Mutating a minibinder against a Paraburkholderia DUF3037 protein

The surface this binder covers is a patchwork of strands, helices and loops that takes in the very start of the target's chain. The target is a DUF3037 domain-containing protein from Paraburkholderia, possibly just one domain of it, and the binder is a helical protein of 69 residues.

Target: MMKHACRYAIVRFMPYVETGEFANVGIVLMSPTAKYFGYRMLDRVRRVTAFFDELDPNIFRKARKTYLDEMTRIGSSIESAFVDAAKGPSANYAKFAFTELVKPRQAIMYADEERVILTDDPAEKLIELFDHYVGRVFATKAYQEREVER

Starting binder: DDEERLRRFRRAARVFLRYLLGFTPRQVEEIMRQISSDPDELEAQLRQWIEEFGLDEAAEREFERILRQ

Computed backbone of the complex, before any changes:
């Protein structure tokens, strides 16, 4: 079973620079050997506003829309590079586009540091990373009750 | 022997990850910790990465040289 090296980043939402508090709200992932680019973003605004209970939910919705629009644009560039790229040691158009997407920015929605992982299924791994970092599935009652049972 | 083959194939994997896929040295180390320790599996993995990525003739010759005994 073939493994693919992937780049990924956690998308974070930090509405107040004054405190530095943030929520993980998405995952973006790319692999040139799998010719894969994908992302997954939190849809449920209540997850965010439960912690930031003073926040206008439209602030989150607008930030998310802006970030999704950028991911669509850059994703198109990455996928074009998979088809049209001249290949060689110095030609890594997909890596360049992904690096620009995840580079540090002064914005309320941003990507954390680029991370790497090896997987045989990048699309499945994207869901796993989202469930882990955004969904915190490991901390749910159902998961913890399963861990206690034999 | 299998230890010498594994060393060669791991070196080739590092070169591929570092210079063709553009990972940083730290990121390469992270990936290498997940790489198979079976030289036959690693060789197959490398050959498939090279095929999927598509190399120019010079880079392909370099990897072929490393992968052969």
């Amino acid at each position: 079973m073939m493994k693919h090296a992937c780049r990924y980043a956690i998308v974070r939402f930090m509405p107040y620079v004054e405190t530095g508090e943030f929520a993980n709200v998405g995952i973006v992932l790319m692999s040139p050997t799998a010719k894969y680019f994908g992302y997954r973003m939190l849809d449920r605004v209540r997850r965010v506003t439960a912690f930031f209970d003073e926040l206008d939910p439209n602030i989150f919705r607008k930030a998310r829309k802006t970030y999704l629009d950028e991911m669509t644009r850059i994703g198109s560039s990455i996928e074009s590079a998979f088809v049209d790229a001249a290949k060689g040691p110095s030609a890594n158009y997909a890596k360049f586009a992904f690096t620009e997407l995840v580079k540090p920015r002064q914005a309320i929605m941003y990507a954390d540091e680029e991370r790497v992982i090896l997987t045989d299924d990048p699309a499945e791994k994207l869901i796993e990373l989202f469930d882990h970092y955004v969904g915190r599935v490991f901390a749910t009652k159902a998961y913890q009750e399963r861990e206690v049972e034999r | 022997d299998d230890e010498e083959r594994l060393r060669r194939f791991r070196r080739a994997a590092r070169v591929f990850l570092r210079y063709l896929l553009g990972f940083t040295p730290r990121q390469v180390e992270e990936i290498m910790r997940q790489i198979s320790s079976d030289p036959d599996e690693l060789e197959a993995q490398l050959r498939q990465w090279i095929e999927e990525f598509g190399l120019d003739e010079a880079a392909e010759r370099e990897f072929e040289r490393i992968l052969r005994q």

Every structure and outcome here is computed, and nothing is measured. Each mutant is compared with the parent, the best design so far. Residues are the binder's unless marked as the target's.

Q: What is the predicted effect on binding of arginine in place of Gln45 and leucine in place of Phe53?

A: Negative. In helix 3, Arg45 still touches target Lys3 but lacks glutamine's hydrogen bond to its backbone. Leu53 keeps target Pro32 and adds Ala91, while Trp49 and Glu52 lose target Met2. Either mutation could be responsible.

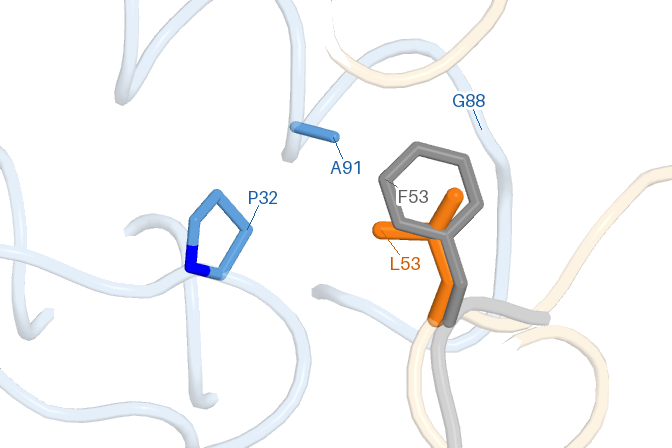
Leucine in place of Phe53 near target Pro32 and Ala91, with the old side chain gray, the new one orange and target residues blue. Each close-up shows one of several predicted models, with close polar atoms joined by dashes; a bond that most other predictions lack is treated as absent in the text.

Q: How would arginine in place of Ile31 change the modelled interaction?

A: It would weaken it greatly. Ile31, in helix 2, rests on target Val116, and the mutant has no reliable placement. A long, charged side chain probably suits this greasy strand surface poorly.

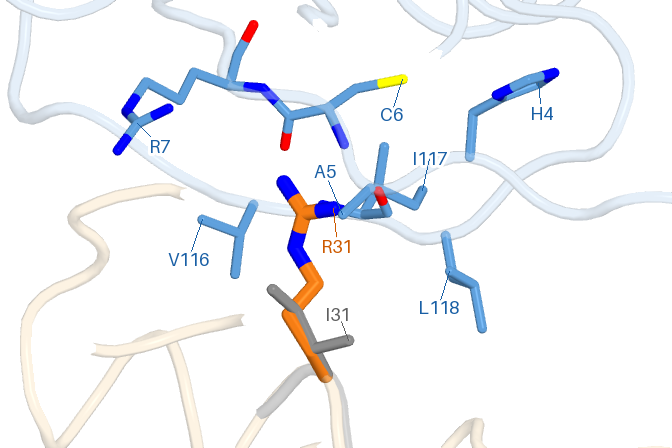
Arginine in place of Ile31, overlaid on the parent's pose, near target Ala5, Val116 and Leu118.

Q: For predicted binding, is glutamate in place of Gln27 an upgrade or a downgrade?

A: A large downgrade. Gln27, in helix 2, lies against target Val116 and hydrogen-bonds to target Glu114. The mutant finds no convincing pose, plausibly because glutamate trades a hydrogen-bond donor for a negative charge facing another.

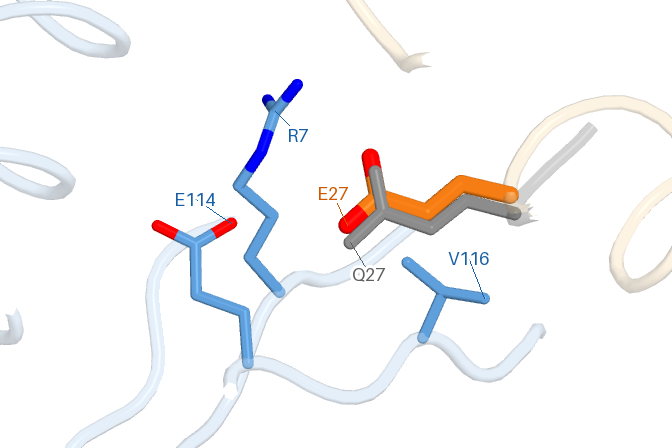
Glutamate in place of Gln27 near target Arg7, Glu114 and Val116.

Q: Do lysine in place of Phe16 and isoleucine in place of Leu21 weaken or strengthen the computed grip?

A: They weaken it sharply. Both helix 1 residues touch target Thr33 in the parent, and Leu21 also meets target Pro32 and bonds through its backbone to target Arg7 and Asn92. The mutant's pose is uncertain, and the blame cannot be divided.

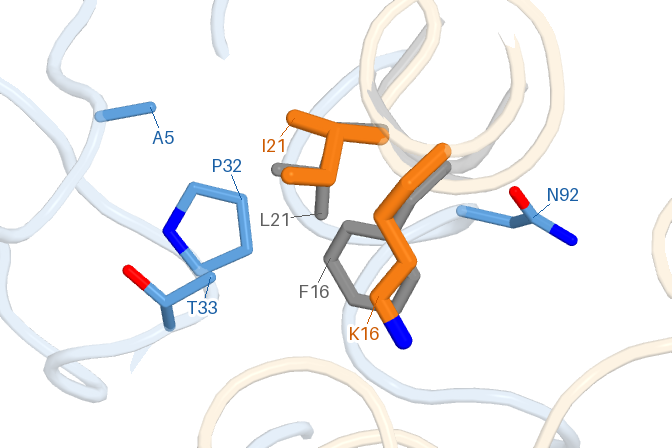
Lysine in place of Phe16 and isoleucine in place of Leu21, near target Pro32, Thr33 and Asn92.

Q: What is the expected affinity change for valine in place of Ile31?

A: A decrease. Valine still reaches target Val116, but Phe23 loses target Cys6 and Glu52 loses target Met2. With arginine also faring badly, the position seems to want a hydrophobic side chain of about isoleucine's size.

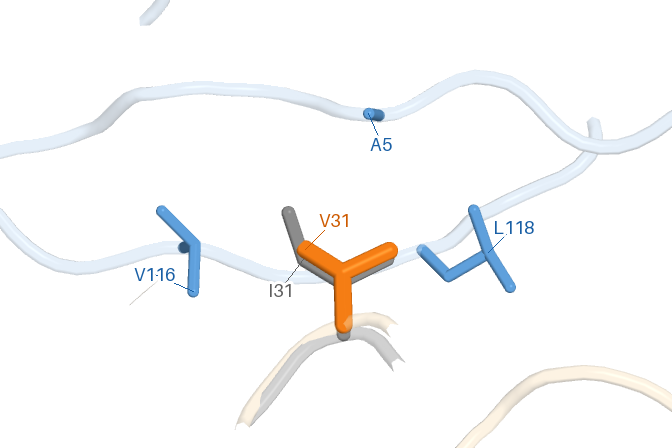
Valine in place of Ile31 near target Ala5, Val116 and Leu118.

Q: What does methionine in place of Trp49 do to predicted binding?

A: It lowers it. From helix 3, tryptophan leans on target Met2 and Thr33 and hydrogen-bonds to the backbone of target Lys3. Methionine only grazes Lys3 and Thr33, and has neither the broad ring nor its NH donor.

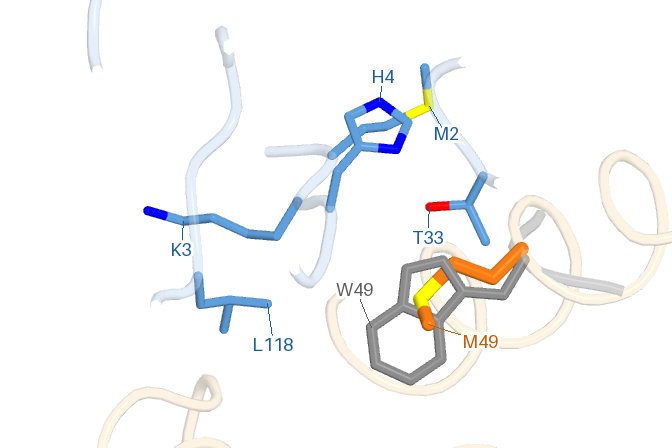
Methionine in place of Trp49 near target Met2, Lys3 and Thr33.

Q: How would isoleucine in place of Phe23 alter the computed interaction?

A: It would weaken it. From the loop after helix 1, phenylalanine spans target Ala5, Cys6, Arg7 and Val116, while isoleucine reaches only the last two. Gly22 also loses its backbone bond to target Arg7. Ile31 gains target Ile117 and Leu118, apparently too little to make up for the ring.

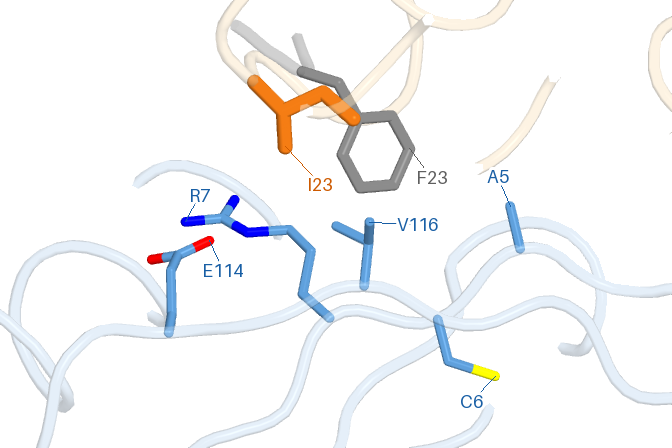
Isoleucine in place of Phe23 near target Ala5, Cys6, Arg7 and Val116.

Q: Are leucine in place of Phe16 and methionine in place of Leu17 a predicted upgrade or downgrade?

A: A downgrade. Phe16's contact with target Thr33 disappears, as does Leu17's faint one with target Ala5, and neither replacement holds steadily to the target. Losing the ring may matter, but the two mutations are not separated.

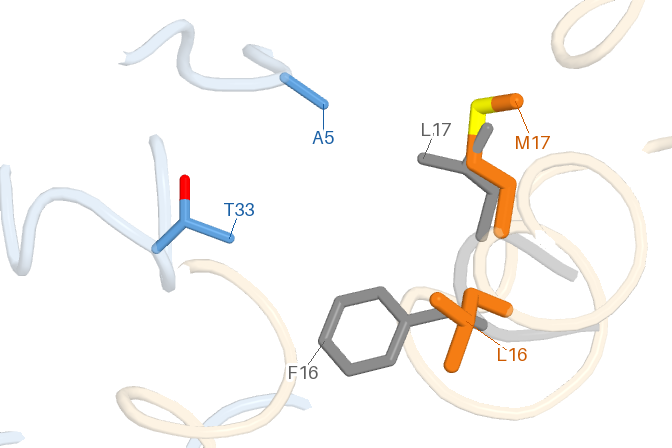
Leucine in place of Phe16 and methionine in place of Leu17, near target Ala5 and Thr33.

Q: Does glutamate in place of Leu21 loosen or tighten the modelled grip?

A: It tightens it. Glu21 keeps target Pro32 and the backbone bond to target Arg7, gives up target Thr33 and Asn92, and forms a salt bridge with Arg7. Leu20 also gains a backbone bond to target Lys95. The charge pairing probably outweighs the lost contacts, and this mutant becomes the parent.

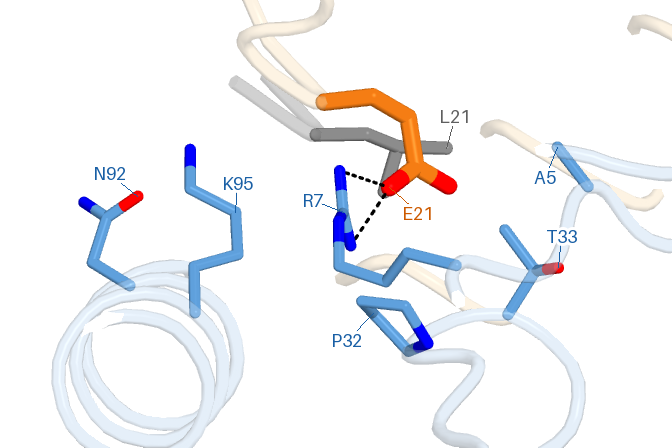
Glutamate in place of Leu21 near target Arg7, Pro32 and Lys95.

Q: What affinity change is expected from phenylalanine in place of Gln34?

A: A decrease. Both side chains touch target Leu118 from helix 2, but only glutamine can hydrogen-bond to its backbone. That bond seems worth more than added hydrophobic bulk.

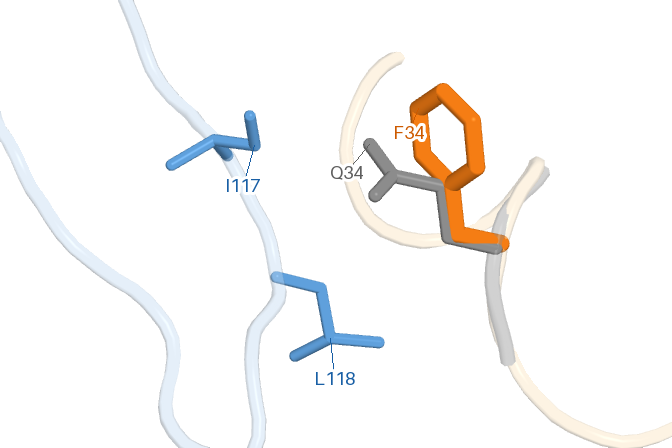
Phenylalanine in place of Gln34 near target Ile117 and Leu118.

Q: What is the effect on computed binding of aspartate in place of Phe23?

A: Strongly negative. The ring covers target Ala5, Arg7 and Val116 in this parent, and the mutant has no dependable pose. Despite the nearby arginine, this spot appears to need broad nonpolar cover, which aspartate lacks and isoleucine only partly supplies.

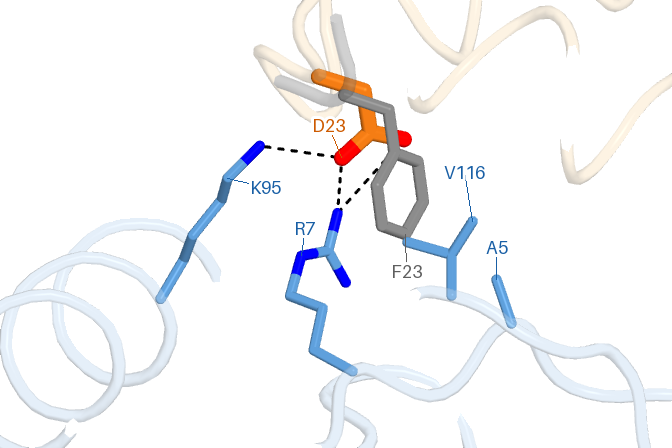
Aspartate in place of Phe23 near target Ala5, Arg7 and Val116.

Q: How would asparagine in place of Leu20 and glutamate in place of Gln48 change the predicted interaction?

A: They would weaken it. Asn20 keeps the backbone bond to target Lys95, and Glu48 stays on target Met2. The losses are elsewhere: Phe16 and Trp49 leave target Thr33, and Glu21 leaves target Pro32. Which mutation causes this is unclear.

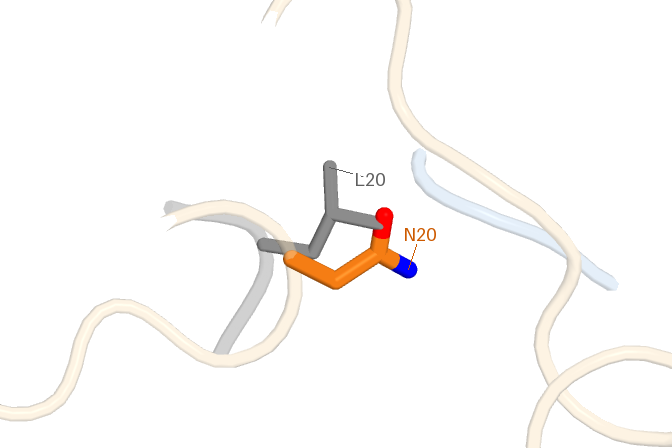
Asparagine in place of Leu20, with no target residue close enough to draw.

Q: Is asparagine in place of Gln48 an upgrade or a downgrade for modelled binding?

A: An upgrade. The shorter amide, in helix 3, still touches target Met2, and Phe53 picks up target Lys95. These contacts do not really explain the gain. Asn48 joins Glu21 in the new parent.

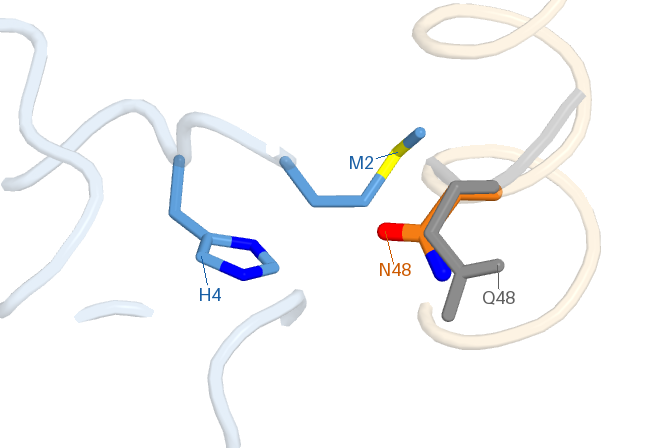
Asparagine in place of Gln48 near target Met2 and His4.

Q: Do glutamate in place of Phe53 and serine in place of Asp56 weaken or strengthen the predicted grip?

A: They weaken it greatly. Phe53 nestles against target Pro32, Thr33, Ala91 and Lys95. Glutamate keeps only a salt bridge to that lysine, and Glu21 loses target Pro32. Loop position 56 has no lasting target contact either way.

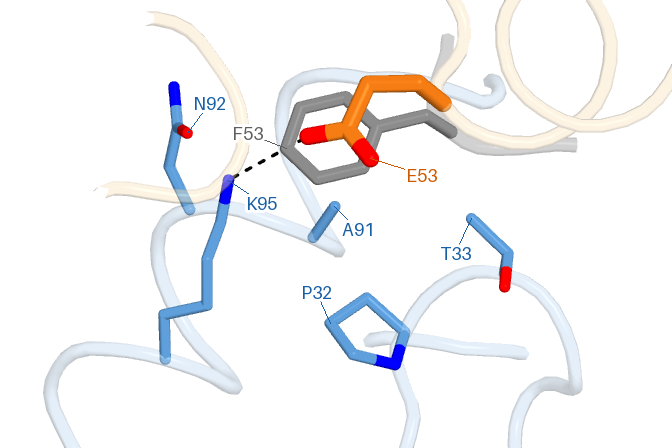
Glutamate in place of Phe53, from the double mutant, near target Pro32, Thr33, Ala91 and Lys95.

Q: What is the expected affinity change for glutamate in place of Phe53 alone?

A: A large decrease. The same salt bridge forms and the same packing vanishes, so this mutation does the damage without Ser56. At position 21 a salt bridge comes with some packing kept, whereas here it replaces all of it.

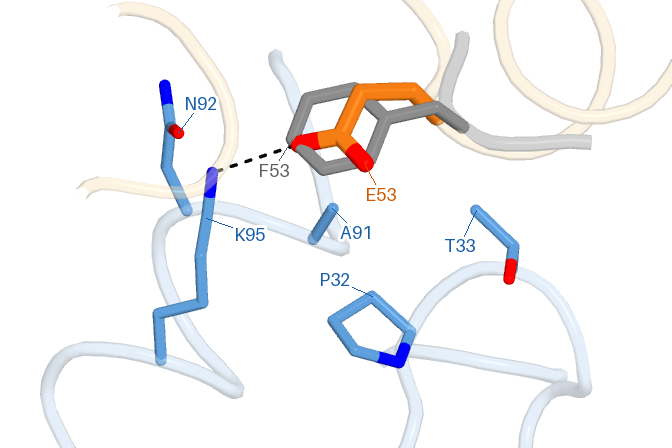
Glutamate in place of Phe53 alone, near target Pro32, Thr33, Ala91 and Lys95.

Q: What is the predicted effect on binding of threonine in place of Val28 and asparagine in place of Gln45?

A: Positive. In this parent Gln45 merely touches target Lys3, while Asn45 also hydrogen-bonds to its backbone and reaches target Met2. Ile31 gains target Leu118. Position 28, in helix 2, has no steady target contact before or after, so Asn45 is the likelier cause, though that is unproven. Both mutations enter the parent.

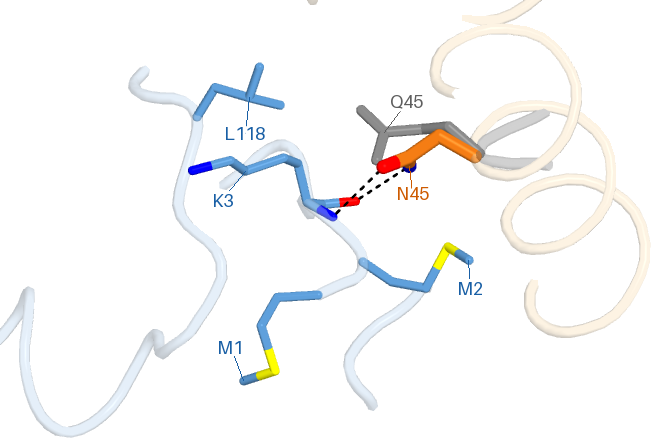
Asparagine in place of Gln45 near target Met2, Lys3 and Leu118.

Q: How would tyrosine in place of Gly54 change the computed interaction?

A: It would weaken it. Gly54, in the loop after helix 3, makes a backbone-to-backbone hydrogen bond with target Gly88. Tyrosine only brushes target Lys87 and Gly88. Glycine's small size and flexibility probably let the two loops meet.

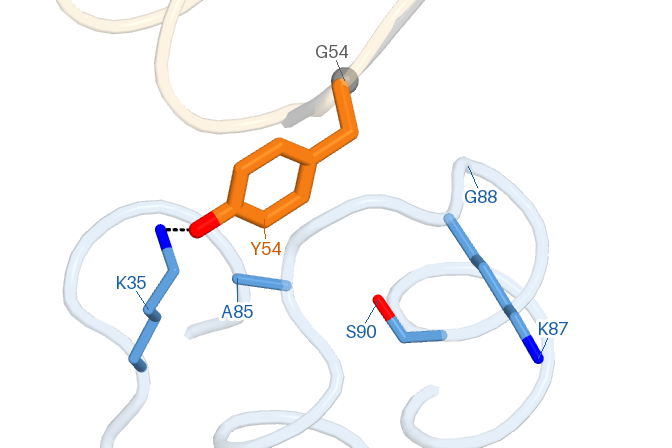
Tyrosine in place of Gly54 near target Lys87 and Gly88.

The best design overall carries Glu21, Thr28, Asn45 and Asn48. It is predicted to bind far better than the starting binder, with a confidently modelled interface.

Final binder: DDEERLRRFRRAARVFLRYLEGFTPRQTEEIMRQISSDPDELEANLRNWIEEFGLDEAAEREFERILRQ

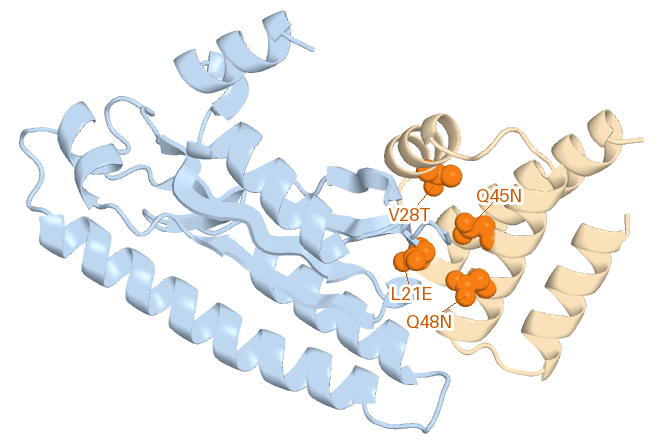
The final complex, with the target pale blue, the binder pale orange and the mutated side chains as orange spheres.

For this target, the predictions favor large nonpolar side chains at the main packing sites: Phe23 and Ile31 over target Ala5 and Val116, Trp49 by target Lys3 and Thr33, and Phe53 among target Pro32, Thr33, Ala91 and Lys95. Phe16 on target Thr33 looks worth keeping, though it is never changed alone.

Around these, the models prefer well-matched polar groups: Glu21 for target Arg7, Gln27 for target Glu114, Gln34 for the backbone of target Leu118, and Asn48 and probably Asn45 along target Met2 and Lys3. Glycine at 54 suits the approach to target Gly88. They disfavor shrinking the packing residues, putting a charge at 23, 31 or 53, setting an acid against target Glu114, and trading a hydrogen bond to the target's backbone for bulk.